Biochemist: How does a helical minibinder grip a surface that mixes small hydrophobic patches with acidic and basic side chains? That is the problem at this site on tRNA-specific adenosine deaminase from Microbacterium.

The target sequence: MNDHDLSSLTVSRAMDNVREGGKPFACLIVKDGEIVVEAVNHVAQEGDPTAHAEIRAIRAAAEKGISDLSGYDMFVTAYPCPMCLGAVYYAQPDRLVFAVTREEEGEHYEDGNRLMSLATFYDEYTKPIDERTLSAQQIRVDAATAPFEEWTAKHGD

The starting binder: NNHLSQMSPKARKKEEALLLEILNMEEKLYENFKEKYRKAKKEVKEAKKSGASKEEIEKLEKKAKSLKQILKSLKKSIKRIKKELKQYQ

Structure prediction before any mutation:
Amino acid sequence: MNDHDLSSLTVSRAMDNVREGGKPFACLIVKDGEIVVEAVNHVAQEGDPTAHAEIRAIRAAAEKGISDLSGYDMFVTAYPCPMCLGAVYYAQPDRLVFAVTREEEGEHYEDGNRLMSLATFYDEYTKPIDERTLSAQQIRVDAATAPFEEWTAKHGD
Amino acid sequence: NNHLSQMSPKARKKEEALLLEILNMEEKLYENFKEKYRKAKKEVKEAKKSGASKEEIEKLEKKAKSLKQILKSLKKSIKRIKKELKQYQ
């Protein structure tokens, strides 16, 4: 199956999700032109703010025993948000194929919360920790590094 | 309240055009997947005739079943879009 058909199916799945009351996002995981996973955004349906199509697709692949996406392609409706892009990097697909840019998406769709919006997602992540909208505080406790040291002692050879 | 009855004539026309665009895309996509499904079924038939291993036949059958599920899903989506479009007649 060619890339154009796969991208079109991704858009079709997103449109179906909108008609069912969901957000307009879908993801396919593909190997050698064959679809292994299809997922859509379930944030509205599940009330889980992390139930993005990419996250659900990666988890569905893991349930099938596929946790490393080397040799796979990911097809998405729009270029991922920072959360999903991070997840995609952990999954390591050979390539990411997207139908619309973040700019194009923003011309037709708004999303966000009090801490950041669709327009500010990537900019927020570039800021130093103390300049972000999200307040963050370090409380350094005794032995705070011990879990990392213990892991390395057991697995670092 | 019917959401469609509250839309302006311009908004209704824009939505109808969008639905037609998606319908055209999905109908073309359905035909492409239908052809892939025919080929996949033929591969299963030929593998059985040639005495292919049970594992190879099962792999080909799984591929054909996956394509059939995609066709079923597209057919449902196409039917739903056509039903929605009738509201604009």

Structural biologist: The binder sets two helices against the target's N-terminal helix, reaching a nearby strand too. All structures and outcomes here are computed predictions, untested by experiment.

Biochemist: Relative to the starting binder, would Ile81Ser be expected to raise or lower binding?

Structural biologist: Raise it greatly, most likely. On the binder's second helix, isoleucine only rests against target Arg19, whereas serine hydrogen-bonds to it. Binder Glu26 also gains a salt bridge to that arginine, and binder Glu84 packs against it. A small polar neighbour probably lets Arg19 settle among better partners. This becomes the running best.

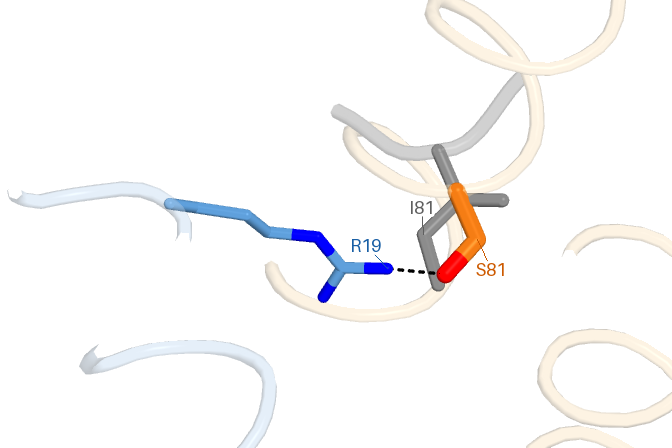
Ile81Ser beside target Arg19, with the old side chain gray, the new one orange and target residues blue. Dashes in these pictures mark polar contacts in a single prediction; a bond that most other predictions lack is treated as absent in the text.

Biochemist: Does the Arg80Ser variant show enhanced predicted affinity over the running best?

Structural biologist: No, comparable. The arginine forms salt bridges with target Asp16 and Glu20, while serine keeps only the packing on target Arg19. Those bridges seem to add little overall, perhaps because water competes for the charges. Arg80 stays.

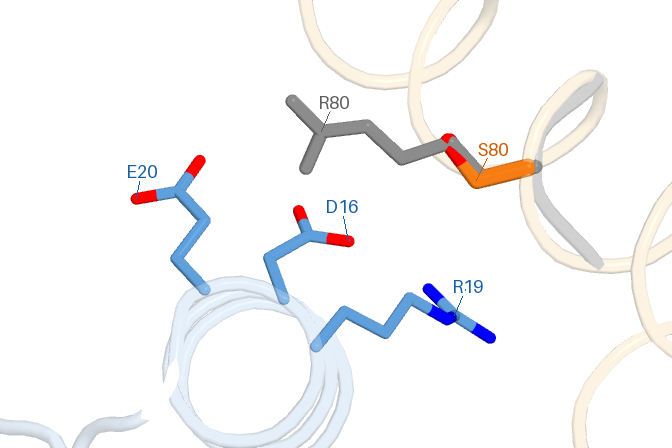
Arg80Ser with target Asp16, Arg19 and Glu20.

Biochemist: In which direction does Leu74Tyr push predicted binding?

Structural biologist: Steeply downward. Leucine, on the second helix, packs against target Leu9; with tyrosine there is no reliable bound arrangement. The larger, rigid ring may fit poorly, but I have no dependable contacts to confirm that.

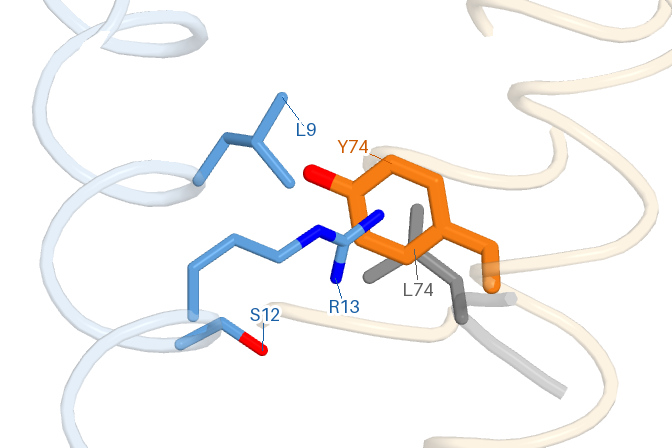
Leu74Tyr with target Leu9, Ser12 and Arg13.

Biochemist: Would Lys63Ser be expected to raise or lower binding?

Structural biologist: Neither; it would likely leave binding unchanged. The lysine lies against Glu34 on the target's strand, and serine hydrogen-bonds to the same residue. Either contact seems adequate, so the running best stands.

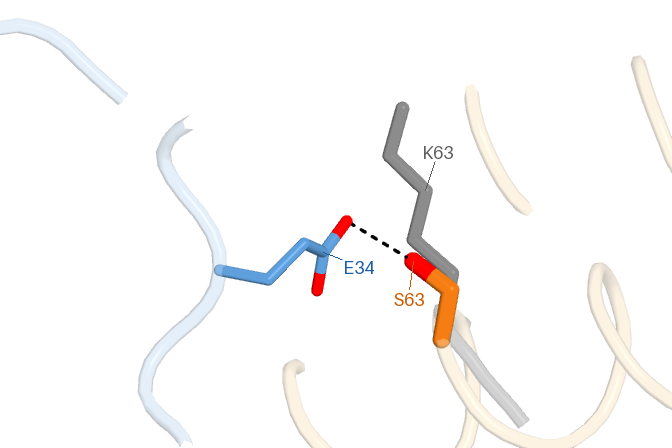
Lys63Ser beside target Glu34.

Biochemist: Is Leu29Gly predicted to enhance affinity?

Structural biologist: No, to diminish it severely. From the first helix, leucine nestles against target Asp5, Ser8 and Leu9, while glycine makes no lasting contact. Removing the side chain probably leaves a gap, and glycine can also destabilize a helix.

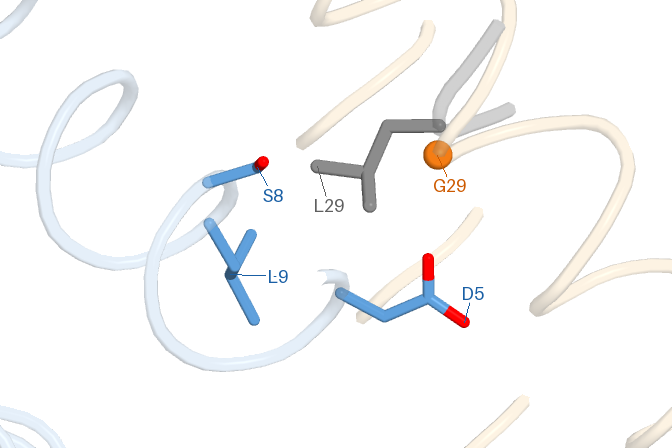
Leu29Gly with target Asp5, Ser8 and Leu9.

Biochemist: Which way does Met25Gln + Lys63Arg + Ser77Gln push binding?

Structural biologist: Far downward, in the prediction. Beforehand, binder Met25 packs on target Ser8, Val11 and Ser12, binder Lys63 touches target Glu34, and binder Ser77 hydrogen-bonds to target Asp16. Afterwards the whole placement is uncertain, and I cannot single out a culprit.

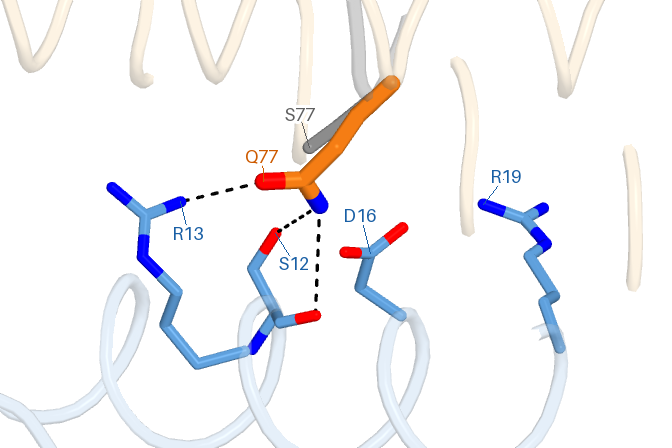
Ser77Gln with target Ser12, Arg13, Asp16 and Arg19.

Biochemist: Should Leu29Ile + Lys36Glu + Leu74Phe raise or lower binding?

Structural biologist: Lower it, most likely. Ile29 keeps leucine's partners, Glu36 still touches target Met1, and Phe74 adds target Ser12 to its contact with Leu9. But binder Glu26 loses its bridge to target Arg19, and binder Leu67 leaves Met1. The altered shapes may shift the helices, though no one substitution can be blamed.

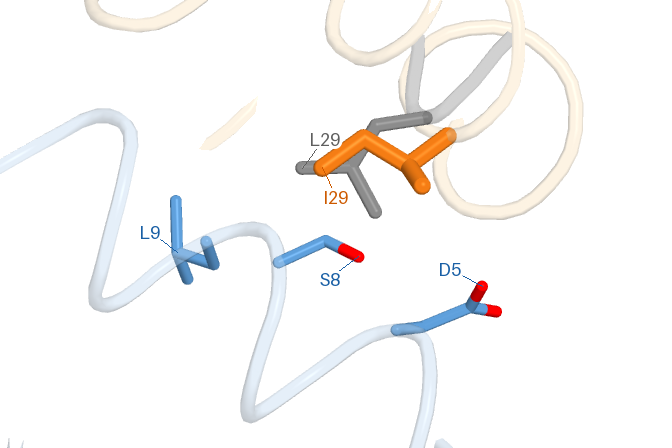
Leu29Ile with target Asp5, Ser8 and Leu9.

Biochemist: Does Lys63Arg alone show enhanced predicted affinity?

Structural biologist: No, comparable. Arginine keeps the packing on target Glu34 and adds a salt bridge, to no evident benefit, so Lys63 stays. That also suggests the earlier triple's trouble involves Met25Gln or Ser77Gln.

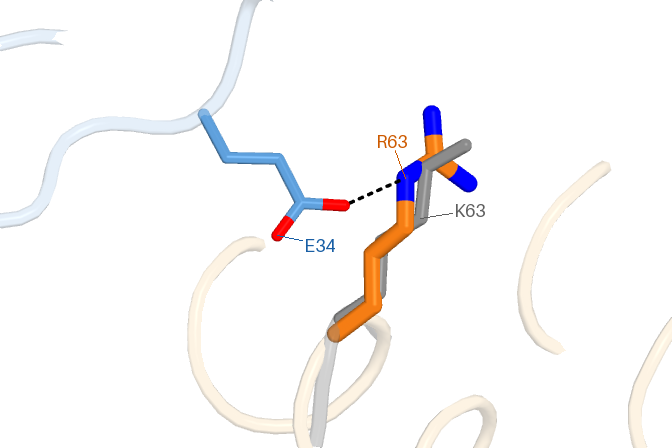
Lys63Arg beside target Glu34.

Biochemist: In which direction does Lys36Tyr push predicted binding?

Structural biologist: Upward. Lysine, on the first helix, touches only target Met1. Tyrosine packs on both Met1 and Asp5, and hydrogen-bonds to Asp5 and the backbone of target Asn2. A ring tipped with a hydroxyl seems well suited to this partly greasy, partly polar end of the target. Binder Glu26 loses its hydrogen bond to target Ser12, yet the variant becomes the running best.

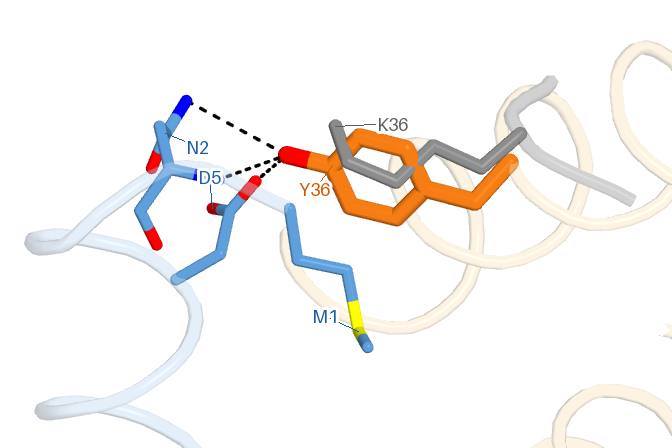
Lys36Tyr with target Met1, Asn2 and Asp5.

Biochemist: Would Glu26Leu + Ser77Phe + Arg80Asn be expected to raise or lower binding?

Structural biologist: Lower it sharply, most likely. Position 26 gives up its bridge to target Arg19 and only grazes Ser12, while position 80 loses its bridges to target Asp16 and Glu20. Phe77 spreads over target Ser12, Met15, Asp16 and Arg19 but sacrifices the hydrogen bond to Asp16. Covering a carboxylate without a polar partner could be costly, though the three effects are entangled.

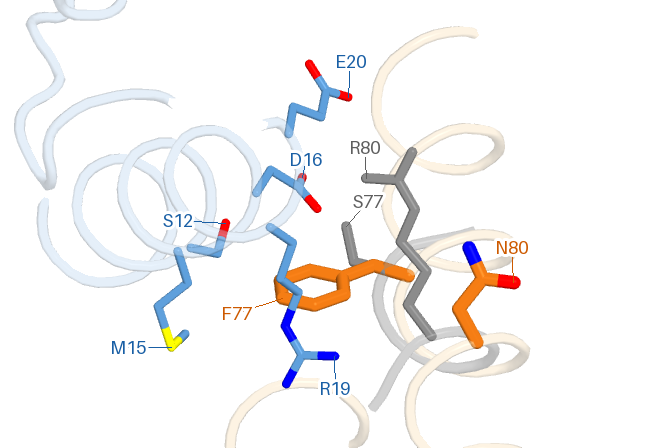
Ser77Phe and Arg80Asn with target Ser12, Met15, Asp16, Arg19 and Glu20.

Biochemist: Does Met25Ser + Glu26Lys + Ile70Ala show enhanced predicted affinity?

Structural biologist: No, comparable. Ser25 loses the packing on target Ser8 and Ser12, and Ala70 retains only a trace of the contact with target Leu9. Lys26 bridges to target Asp16 instead of Arg19, relieving a clash of like charges, and binder Lys59 finds target Asp32. Gains and losses may cancel. The running best is unchanged.

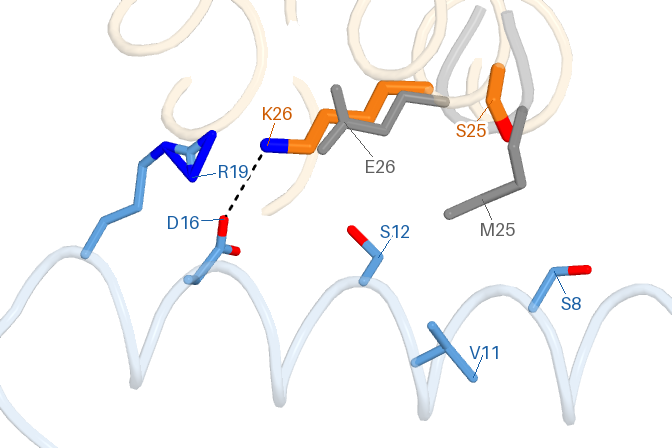
Glu26Lys and Met25Ser with target Ser8, Val11, Ser12, Asp16 and Arg19.

Biochemist: Which way does Ile22Leu + Phe33Thr + Arg80Asp push predicted binding?

Structural biologist: Upward. Leu22 keeps the packing on target Met15, while Thr33 merely brushes target Met1, where phenylalanine covers Met1 and Leu9. Asp80 still touches target Arg19, but loses the salt bridges and sits near the like-charged target Asp16. Binder Glu26 trades its Arg19 bridge for a renewed hydrogen bond to target Ser12. These contacts don't readily explain the gain, and the credit belongs to the set. All three enter the running best.

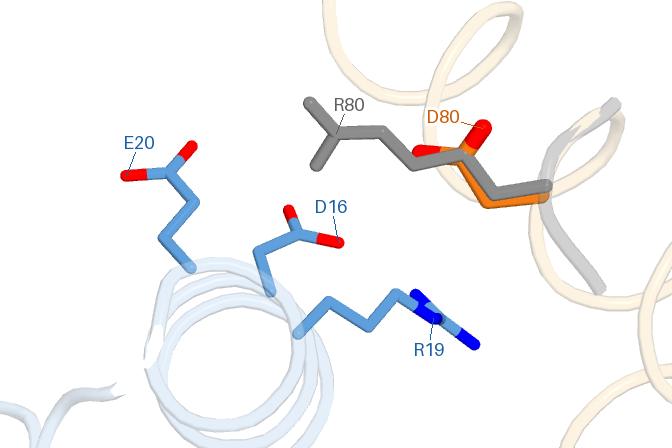
Arg80Asp with target Asp16, Arg19 and Glu20.

Biochemist: Would Leu74Phe by itself be expected to raise or lower binding?

Structural biologist: Lower it greatly, most likely. Phenylalanine keeps leucine's contact with target Leu9 and reaches Ser12, but binder Ile70 comes away from Leu9. Taken with the tyrosine result, this suggests an aromatic ring disturbs the neighbouring packing, even when it touches more of the target.

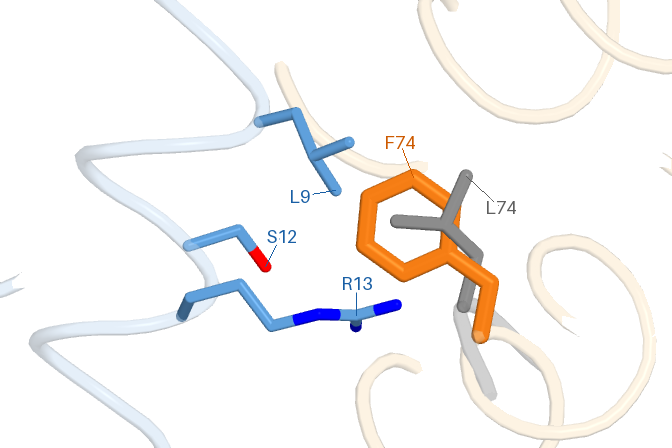
Leu74Phe with target Leu9, Ser12 and Arg13.

Biochemist: Is Lys63Asp + Ser73Thr + Leu74Gln predicted to enhance affinity?

Structural biologist: No, to diminish it. Asp63 puts a negative charge beside target Glu34. Thr73 packs on target Arg13 without serine's hydrogen bond, and Gln74 has only glancing contact with target Leu9 and Arg13 in place of leucine's packing. Any of these could contribute.

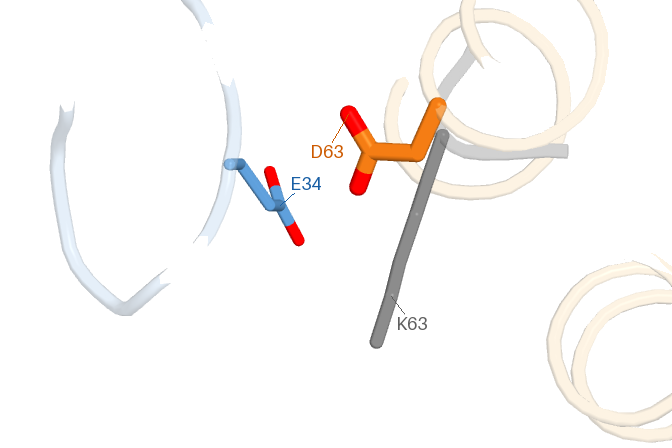
Lys63Asp beside target Glu34.

Biochemist: In which direction does Glu26Ile push predicted binding?

Structural biologist: Downward. Glutamate packs against target Ser12 and hydrogen-bonds to it, whereas isoleucine scarcely reaches it, and binder Leu74 also loses target Leu9. Removing the negative charge near target Asp16 does not compensate. Since lysine is tolerated in an earlier combination, I infer a preference for a long polar side chain of either charge.

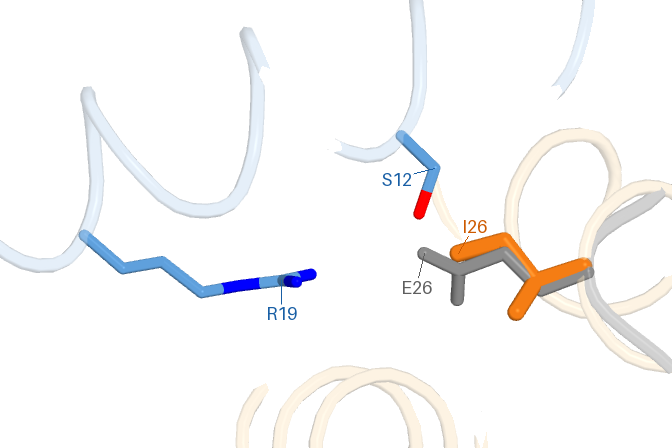
Glu26Ile with target Ser12 and Arg19.

Biochemist: On the present running best, should Lys63Arg raise or lower binding?

Structural biologist: Neither, most likely. Again arginine adds a salt bridge to the packing on target Glu34, and again it makes little difference. Lys63 remains.

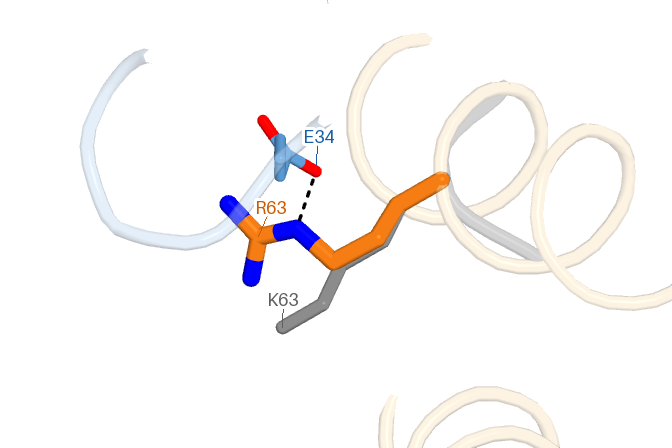
Lys63Arg next to target Glu34.

Biochemist: Does Glu26Pro + Leu29Trp + Leu74Ala show enhanced predicted affinity?

Structural biologist: No, greatly diminished. The original residues engage target Ser12, Asp5, Ser8 and Leu9, but this variant finds no convincing placement. Proline can break a helix, tryptophan may crowd its site, and alanine has little reach. Their separate shares are unknown.

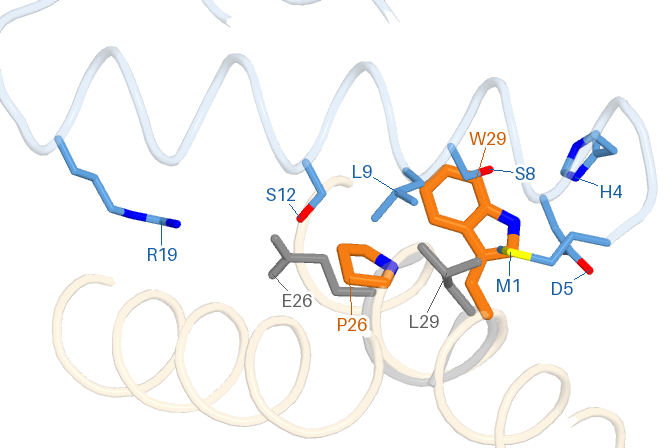
Leu29Trp and Glu26Pro, laid onto the earlier design's pose, with target residues including Asp5, Ser8, Leu9 and Ser12.

Biochemist: Which way does Leu29Gln + Ile70Leu + Ser73Ala push predicted binding?

Structural biologist: Far downward. In the running best, binder Leu29 and Ile70 both pack on target Leu9, and binder Ser73 hydrogen-bonds to target Arg13. The variant has no trustworthy bound structure. Making one hydrophobic partner polar, reshaping another and removing a hydroxyl may together be too much.

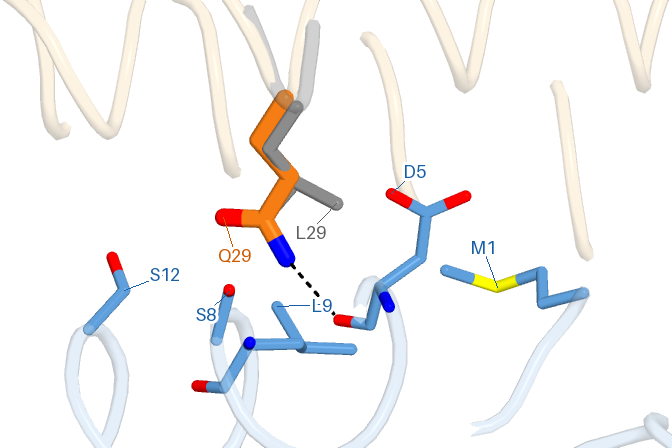
Leu29Gln with target Met1, Asp5, Ser8, Leu9 and Ser12.

Biochemist: Which design comes out best overall?

Structural biologist: The one from round twelve, carrying Ile22Leu + Phe33Thr + Lys36Tyr + Arg80Asp + Ile81Ser. It is predicted to bind far better than the start, with a confidently modelled interface.

Its sequence: NNHLSQMSPKARKKEEALLLELLNMEEKLYENTKEYYRKAKKEVKEAKKSGASKEEIEKLEKKAKSLKQILKSLKKSIKDSKKELKQYQ

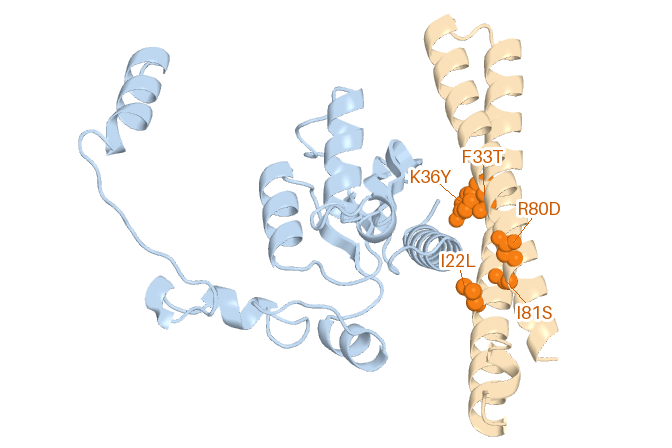
The final complex, target pale blue and binder pale orange, with side chains that differ from the start as orange spheres.

Biochemist: So what does this target want from a binder?

Structural biologist: The predictions favor well-fitted aliphatic packing flanked by hydrogen bonds. Binder Leu29 and Leu74, joined by Ile70, meet target Leu9, and every variant replacing either leucine fares worse. At one end, binder Tyr36 supplies a ring and a hydroxyl for target Met1, Asn2 and Asp5. At the other, a small polar Ser81 suits target Arg19, with binder Glu84 alongside.

Between them, the models favor a long polar residue at binder position 26. Binder Ser73 and Ser77 pair with target Arg13 and Asp16, though neither is changed alone. Binder positions 63 and 80 are more permissive, and salt bridges there bring little predicted benefit. The clearest things to avoid are aromatic rings at binder position 74, glycine at 29, and a branched hydrophobic side chain at 26 or 81.